Scientist: The target is a response regulator from Verrucomicrobiota, possibly a single domain of it.

Target sequence: MRVLVADDDRDMAAALADCVQACGHEVVDTVTSGGLAVIQSFARHAPDAVLLDILMPRCNGLTVCHALLSRAPKTRVIFISGSVDRVHPFVESCGSVACLSKPVSLIELRAALDAPAE

Starting minibinder sequence: SMVIRILAILLYRAVERGEEREAETAAELLDLVLAGRPSRRQQRSAERAARHPDDAERILRDYVAQ

Modelled complex:
């Protein structure tokens, strides 16, 4: 899959990108400059999946996810978060969303990226 | 909710069109609605946009212009 990585922590974003590549997928962009930049990169690259940190400046990951799925509802969104409760209601309303806890395991990330599309 | 869906659409469109102020405002409103903390003015503007989806972009621009 073609994967967009979004995390405002540059070291975390680079680590996630390395993990995505180790899973056998392509990283089309790594965004560290906030949620509006994630939306802009998505519009440019049209990725199959997005790894989203929830806590980003100015436009948080839940807001970003809603915007992306409004345009491309089949996009796979994988939240990377320490707070599952903030994502839970959104996951119930959209089947394309998953959540992984920090620190991210390669096994869990591979399972989320390799899961069959519905 | 319809309010969340309309704001999400407006946010994406504003980013696609390079409409920076509108994108920032739509993102702020959606952040606050998702957190359950919009002001009364913000809530009224978002509800107007949800009831009038064909005019939602104009309604958001009017909010920003104030």
């Amino acid at each position: 899959m073609r994967v967009l990585v979004a995390d405002d922590d540059r070291d975390m974003a680079a680590a996630l990108a390395d993990c995505v590549q180790a899973c056998g997928h392509e990283v089309v962009d790594t965004v560290t400059s906030g949620g509006l930049a994630v939306i802009q990169s998505f519009a440019r690259h049209a990725p199959d999946a997005v790894l989203l940190d929830i806590l980003m400046p100015r436009c948080n990951g839940l807001t970003v996810c809603h915007a992306l799925l409004s345009r491309a509802p089949k996009t796979r969104v994988i939240f990377i978060s320490g707070s599952v409760d903030r994502v839970h209601p959104f996951v119930e309303s959209c089947g394309s969303v998953a959540c992984l806890s920090k620190p991210v395991s390669l096994i869990e990330l591979r399972a989320a990226l390799d899961a069959p599309a519905e | 909710s319809m309010v969340i869906r309309i704001l999400a659409i407006l946010l994406y469109r504003a980013v696609e069109r390079g409409e920076e102020r509108e994108a920032e405002t739509a993102a702020e409103l959606l952040d606050l609605v998702l957190a359950g903390r919009p002001s009364r003015r913000q809530q009224r503007s978002a509800e107007r946009a949800a009831r009038h989806p064909d005019d939602a972009e104009r309604i958001l621009r009017d909010y920003v212009a104030q």

Colleague: Every structure here, and every gain, loss or tie, is estimated by computation rather than measured.

Scientist: The first mutant changes the binder's isoleucine 4 to leucine, tyrosine 12 to isoleucine and alanine 23 to aspartate. What happens?

Colleague: The modelled interaction gets much weaker, and the binder can't be placed reliably. In the starting design, Ile4 touches the target's His66, Ala23 grazes its Leu36, and Tyr12 lies across its Ile39, Phe42, Ala43, Ala67, Leu68 and Arg71. Losing that broad ring is a plausible cause, but the mutations aren't separated.

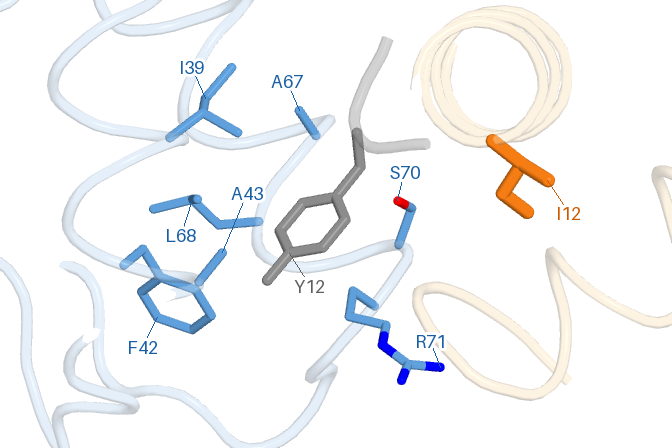
Tyrosine 12 to isoleucine, laid onto the earlier pose near the target's Ile39, Phe42 and Arg71, with the old side chain gray, the new one orange and target residues blue. Here and below, any dashes link polar atoms that lie close in one sampled model; the text follows the consensus of the predictions, so the two can differ.

Scientist: What about leucine 34 to tyrosine, in the binder's second helix?

Colleague: That makes the modelled interaction far weaker. Like the leucine, the tyrosine meets the target's Leu62, Thr63 and His66, and it adds a hydrogen bond to His66. The binder's Asp31 also gains contact with the target's Cys59. These gains don't explain the loss, though a rigid ring may fit this spot poorly.

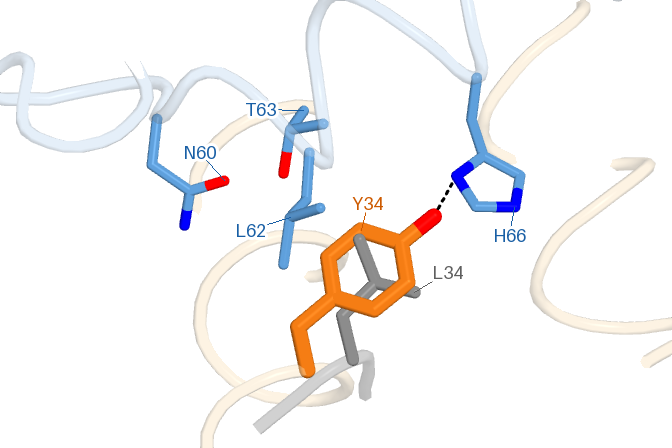
Leucine 34 to tyrosine, beside the target's Leu62, Thr63 and His66.

Scientist: And glutamate 24 to leucine?

Colleague: The modelled interaction is essentially unchanged. Glu24 only brushes the target's Leu36, while leucine settles against it. Two nonpolar side chains suit each other, but this contact seems to add little, so the starting design stays.

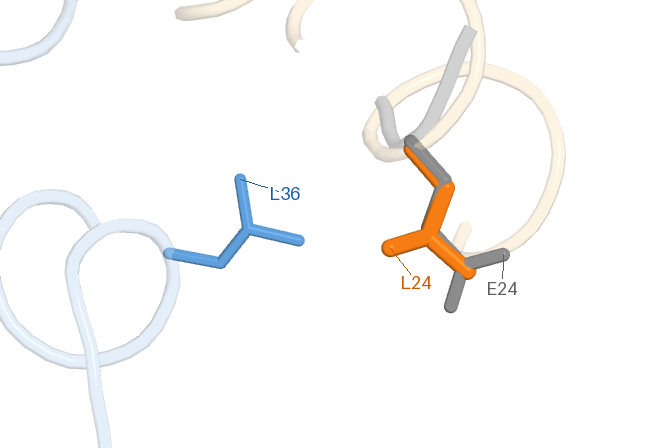
Glutamate 24 to leucine, next to the target's Leu36.

Scientist: Suppose we combine leucine 11 to isoleucine, glutamate 16 to methionine and alanine 27 to leucine.

Colleague: We get a much weaker modelled interaction. Position 11 keeps the target's Ile39 but loses Ala67, and position 16 remains at the fringe. Ala27 touched only the target's Cys59, whereas leucine also reaches Leu36 and Ile39. The binder shifts, and its Ala8, Val15 and Asp31 each lose a contact. Extra bulk at 27 or altered branching at 11 could be displacing it.

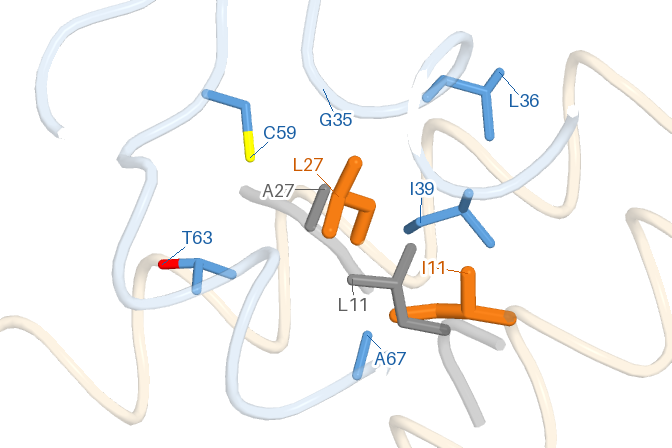
Alanine 27 to leucine and leucine 11 to isoleucine, among the target's Leu36, Ile39, Cys59 and Ala67.

Scientist: How does tyrosine 12 to phenylalanine do?

Colleague: It leaves the modelled interaction about level and isn't kept. The ring covers the same target patch apart from Ala67. The binder's Glu16 gains a salt bridge to the target's Arg71, while Asp31 loses its hydrogen bond to the backbone of the target's Asn60. I infer that the ring matters more than the hydroxyl.

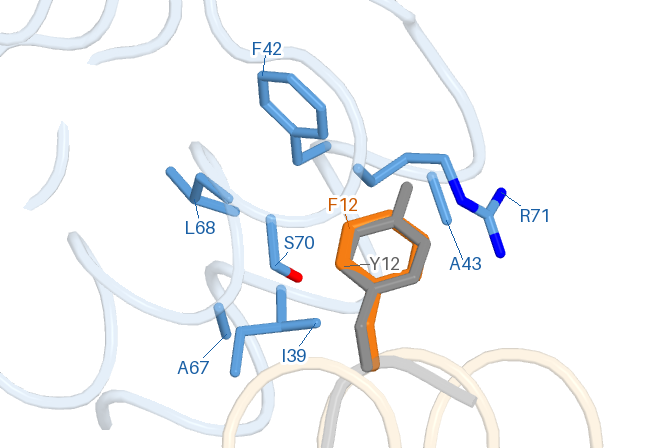
Tyrosine 12 to phenylalanine, by the target's Ile39, Phe42, Ala43, Leu68 and Arg71.

Scientist: What does alanine 8 to tryptophan do in the first helix?

Colleague: It weakens the modelled interaction sharply, leaving no dependable arrangement of the complex. Ala8 sits against the target's His66. A methyl group lets helices approach closely, and there is probably too little room for tryptophan's double ring.

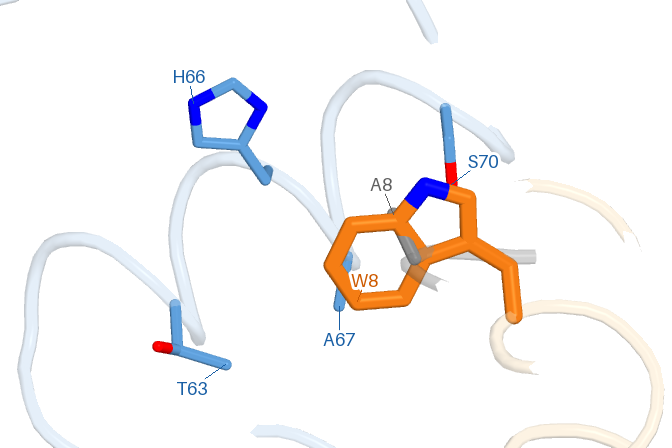
Alanine 8 to tryptophan, with the target's Thr63, His66, Ala67 and Ser70.

Scientist: Take glutamate 24 to lysine, alanine 27 to glutamine and leucine 30 to histidine together.

Colleague: The modelled interaction gets weaker. Lys24 still just skims the target's Leu36. Gln27 trades the target's Cys59 for Leu36 and a hydrogen bond to the Arg58 backbone. Leu30 rested on the target's Thr63, and histidine hydrogen bonds to both Thr63 and His66. However, the binder's Leu34 loses those same residues, and Asp31 loses its bond to the Asn60 backbone. The new polar contacts may not repay what they displace.

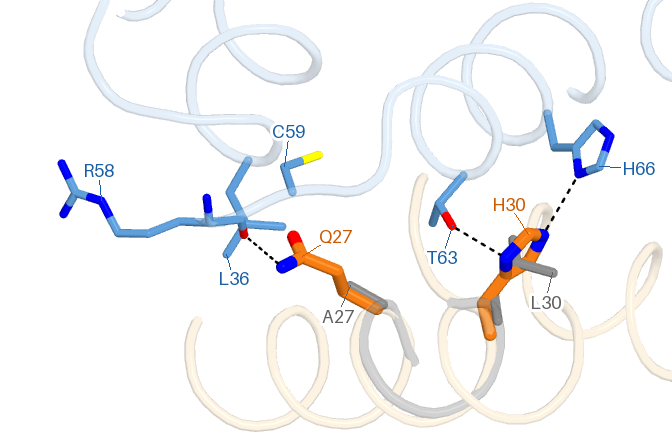
Alanine 27 to glutamine and leucine 30 to histidine, near the target's Leu36, Arg58, Thr63 and His66.

Scientist: And leucine 11 to phenylalanine with alanine 23 to glutamate and leucine 30 to methionine?

Colleague: The modelled interaction is far weaker, and the binder's position becomes uncertain. Leu11 normally fits against the target's Ile39 and Ala67, and Leu30 against its Thr63, with Ala23 at the edge. Crowding by the phenylalanine is conceivable, but I can't single out a mutation.

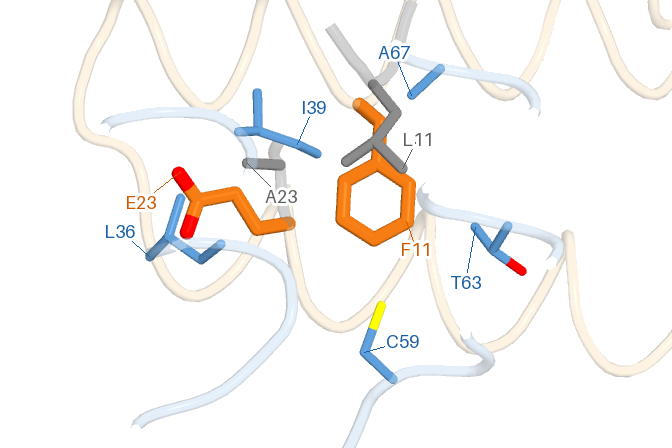
Leucine 11 to phenylalanine and alanine 23 to glutamate, with the target's Leu36, Ile39 and Ala67.

Scientist: What comes of isoleucine 9 to tyrosine, leucine 11 to valine and leucine 34 to valine?

Colleague: A large drop in the strength of the modelled interaction. Position 9 only grazes the target's Ser70 either way. Val11 hardly reaches the target's Ile39 and Ala67, and Val34 keeps Leu62 but loses Thr63 and His66. Valine is a carbon shorter than leucine and less suited to helices, so looser packing is a likely contributor, despite added contacts from the binder's Glu24 and Asp31.

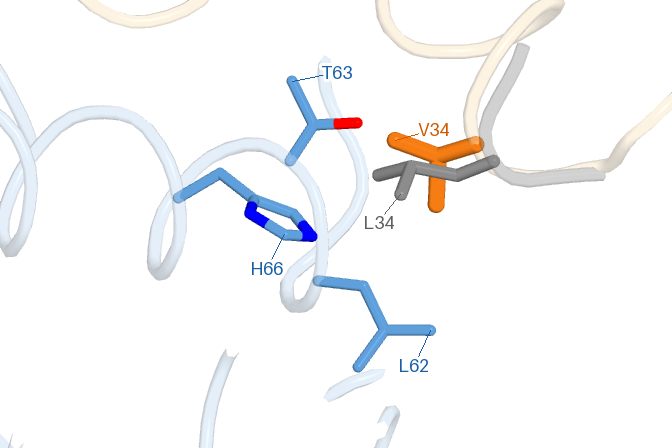
Leucine 34 to valine, facing the target's Leu62, Thr63 and His66.

Scientist: How about isoleucine 9 to proline?

Colleague: The modelled interaction gets stronger, making this the best design so far. Isoleucine scarcely met the target's Ser70, whereas proline rests against it. Proline usually disrupts helices because it lacks a backbone hydrogen bond donor. Here its compact ring, or a small bend, may let the first helix sit closer.

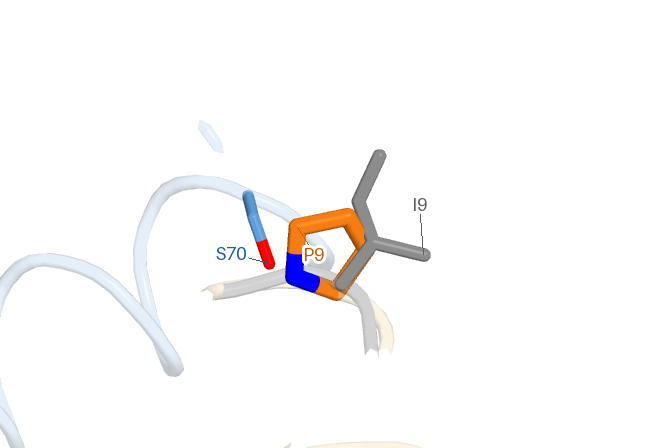
Isoleucine 9 to proline, beside the target's Ser70.

Scientist: With Pro9 in place, what about arginine 13 to glutamate, valine 33 to tyrosine and aspartate 62 to glutamate in the binder?

Colleague: There's no appreciable change in the modelled interaction, so they aren't kept. None of these positions touches the target consistently, before or after. The binder's Glu16 gains a salt bridge with the target's Arg71, without evident benefit.

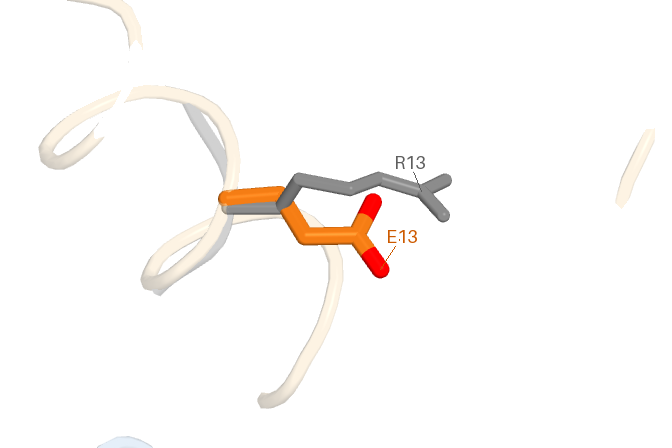
Arginine 13 to glutamate, with no target residue close enough to draw.

Scientist: And valine 33 to tyrosine alongside serine 45 to valine and aspartate 55 to lysine?

Colleague: This mutant strengthens the modelled interaction, and all its mutations join Pro9 in the best design so far. Contacts don't explain it: these sites, in the second helix, third helix and a loop, have no lasting contact with the target. An effect on the binder's own fold is possible. Tyr33 was also in the previous, neutral mutant, and no mutation can be credited individually.

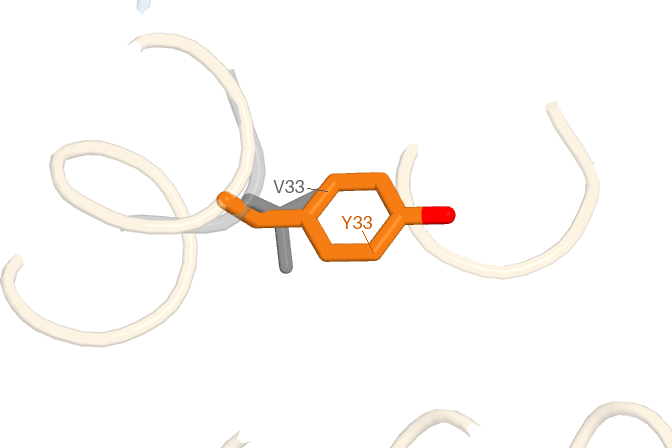
Valine 33 to tyrosine, with no target residue within drawing range.

Scientist: From there, what follows from isoleucine 4 to threonine, alanine 27 to glutamate and aspartate 31 to asparagine?

Colleague: The modelled interaction weakens greatly. Thr4 still touches the target's His66, while Glu27 leaves its Cys59 for Leu36. In the best design so far, Asp31 hydrogen bonds to the backbone of the target's Cys59 and Asn60, and to the Asn60 and Thr63 side chains. Asparagine bonds only to Thr63. A carboxylate accepts hydrogen bonds through both oxygens, which may suit this loop, though the other mutations could share the blame.

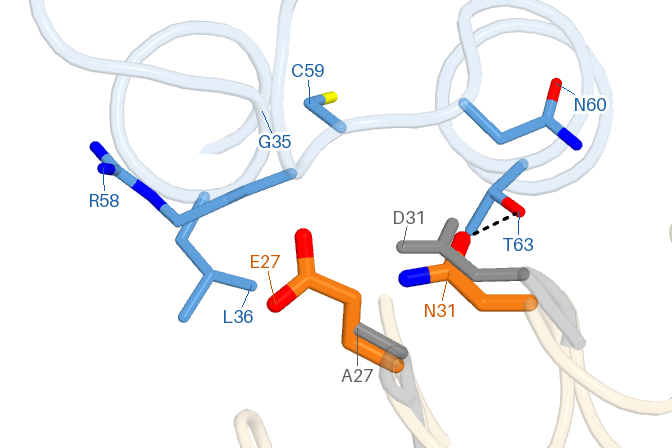
Aspartate 31 to asparagine and alanine 27 to glutamate, near the target's Leu36, Cys59, Asn60 and Thr63.

Scientist: What about valine 15 to tyrosine?

Colleague: Much weaker, as far as the modelled interaction goes. Valine contacts the target's Ile39 and Gln40, and tyrosine adds Leu36. But the binder's Asp31 loses backbone-mediated hydrogen bonds with the target's Cys59 and Thr63. The larger ring may nudge the binder out of its seat.

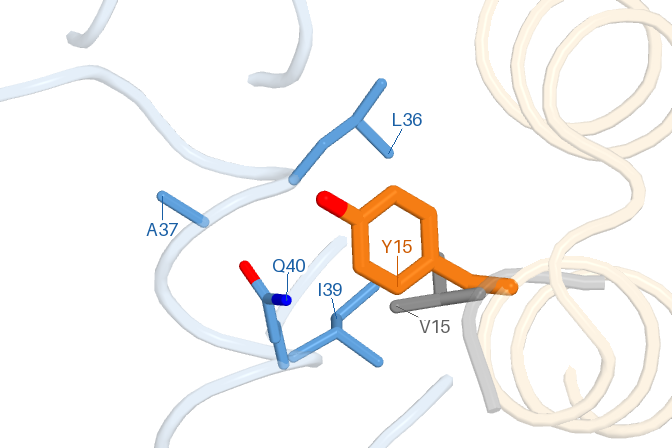
Valine 15 to tyrosine, by the target's Leu36, Ile39 and Gln40.

Scientist: How does alanine 8 to tryptophan fare in this newer design?

Colleague: The modelled interaction comes out weaker. Tryptophan keeps the target's His66 and adds Thr63, and the binder's Ala23 meets the target's Leu36. Yet Ile4, Pro9 and Tyr12 lose the target's His66, Ser70 and Ala67, respectively. That suggests a wedge lifting the first helix.

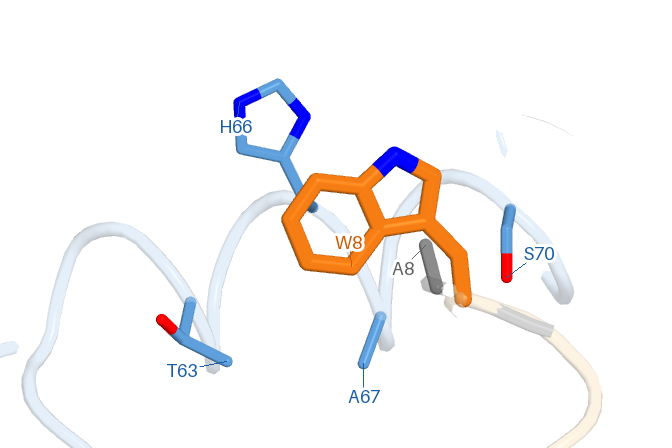
Alanine 8 to tryptophan, near the target's Thr63, His66, Ala67 and Ser70.

Scientist: Consider proline 9 to threonine, alanine 23 to serine and leucine 34 to valine.

Colleague: They make the modelled interaction considerably weaker. Ser23 gains contact with the target's Leu36, but Thr9 only brushes its Ser70, Val34 again loses its Thr63 and His66, and Tyr12 loses its Ala67. Both mutants with Val34 do badly, consistent with a need for leucine's reach, although neither isolates it.

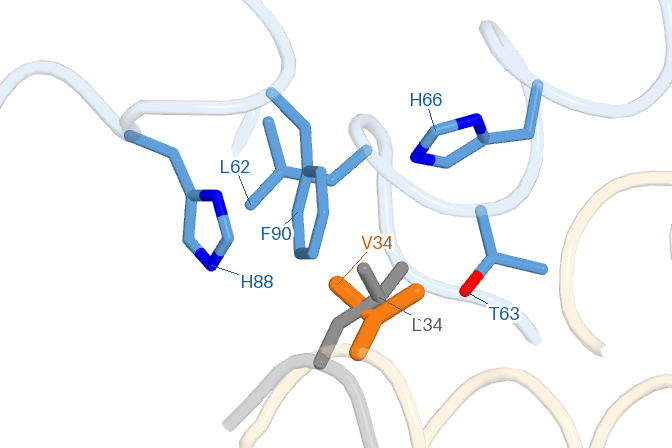
Leucine 34 to valine, with the target's Leu62, Thr63, His66, His88 and Phe90.

Scientist: And alanine 8 to tyrosine?

Colleague: The modelled interaction becomes far weaker. Tyrosine extends beyond the target's His66 to Thr63 and Ala67, but Ile4 loses His66, Tyr12 loses Ala67, and Asp31's backbone loses its hydrogen bond to Thr63. As with tryptophan, the ring seems to gain contacts at its neighbours' expense.

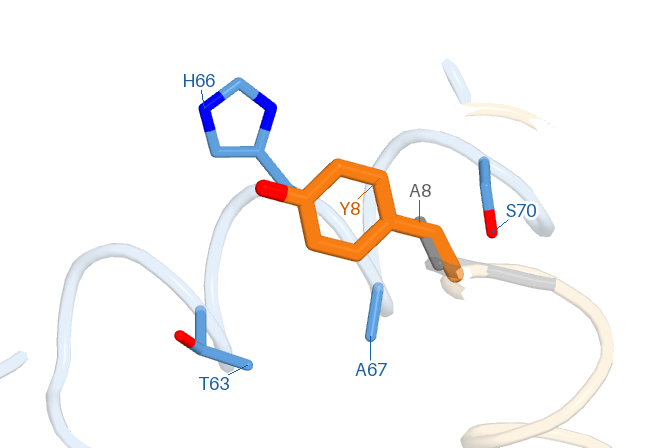
Alanine 8 to tyrosine, against the target's Thr63, His66 and Ala67.

Scientist: What happens with alanine 46 to leucine, in the third helix?

Colleague: A stronger modelled interaction results, and Leu46 is carried forward. Neither side chain has a persistent target contact, so the interface offers no explanation. Leucine might firm up the binder's own packing, but that is conjecture.

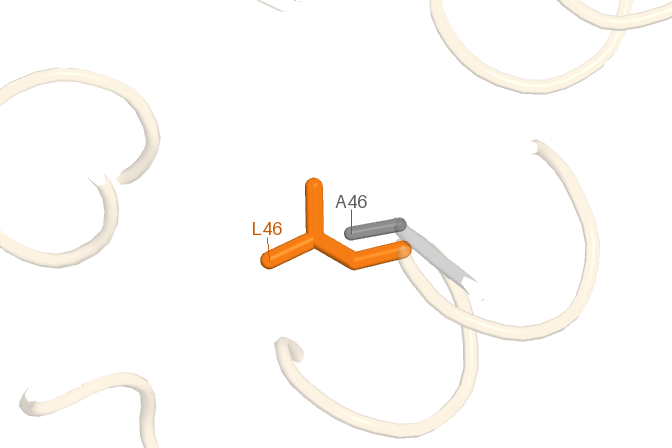
Alanine 46 to leucine, with no target residue near enough to show.

Scientist: And isoleucine 4 to serine?

Colleague: The modelled interaction holds roughly steady, so Ile4 stays. Serine gives up the target's His66 and just grazes Ser70, while Tyr12 loses the target's Leu68 and Leu34 its Thr63. Position 4 therefore looks tolerant, which hints that the earlier mutants involving it suffer mainly from their other mutations.

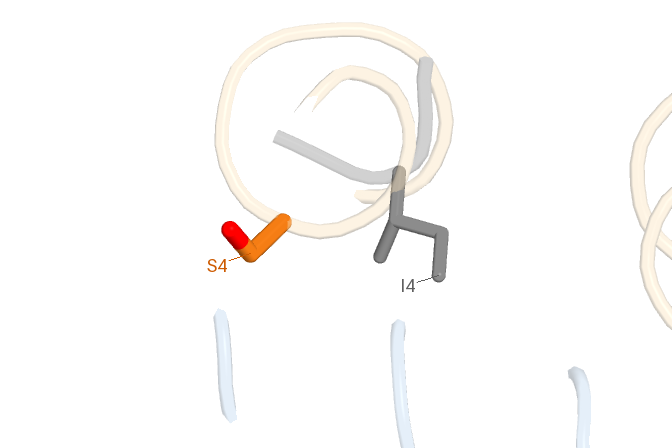
Isoleucine 4 to serine, with the old binder laid onto the new pose and no target residue close enough to draw.

Scientist: Which design comes out best overall?

Colleague: The one carrying Pro9, Tyr33, Val45, Leu46 and Lys55. Its modelled interaction is much stronger than the starting design's, and its interface is predicted with confidence.

Final sequence: SMVIRILAPLLYRAVERGEEREAETAAELLDLYLAGRPSRRQQRVLERAARHPDKAERILRDYVAQ

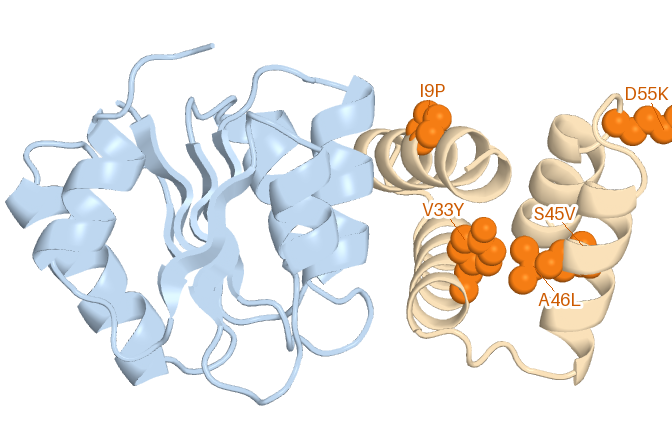
The whole final complex, with the target pale blue, the binder pale orange and side chains that differ from the start as orange spheres.

Scientist: So what does this target want from a binder?

Colleague: The predictions favor two closely fitted helices. The first wants an aromatic ring at 12, tyrosine or phenylalanine, over the target's patch around Ile39, Phe42 and Leu68. It also wants a small residue at 8 against the target's His66, proline at 9 against Ser70, and moderately sized nonpolar residues, Leu11 and Val15, against Ile39.

On the second helix, they favor Leu34 against the target's Leu62, Thr63 and His66, with Asp31 hydrogen bonding to the Cys59 and Asn60 loop and to Thr63. Ala27 and Leu30 complete that surface. The evidence for 11, 27, 30 and 31 comes only from combined mutations. Binder positions 4 and 24 look more forgiving, and sites away from the interface can help.

They disfavor large rings at 8, 15 and 34, and probably shortened side chains at 11 and 34. Added contacts and hydrogen bonds often bring no predicted gain here, especially when they disturb the existing fit.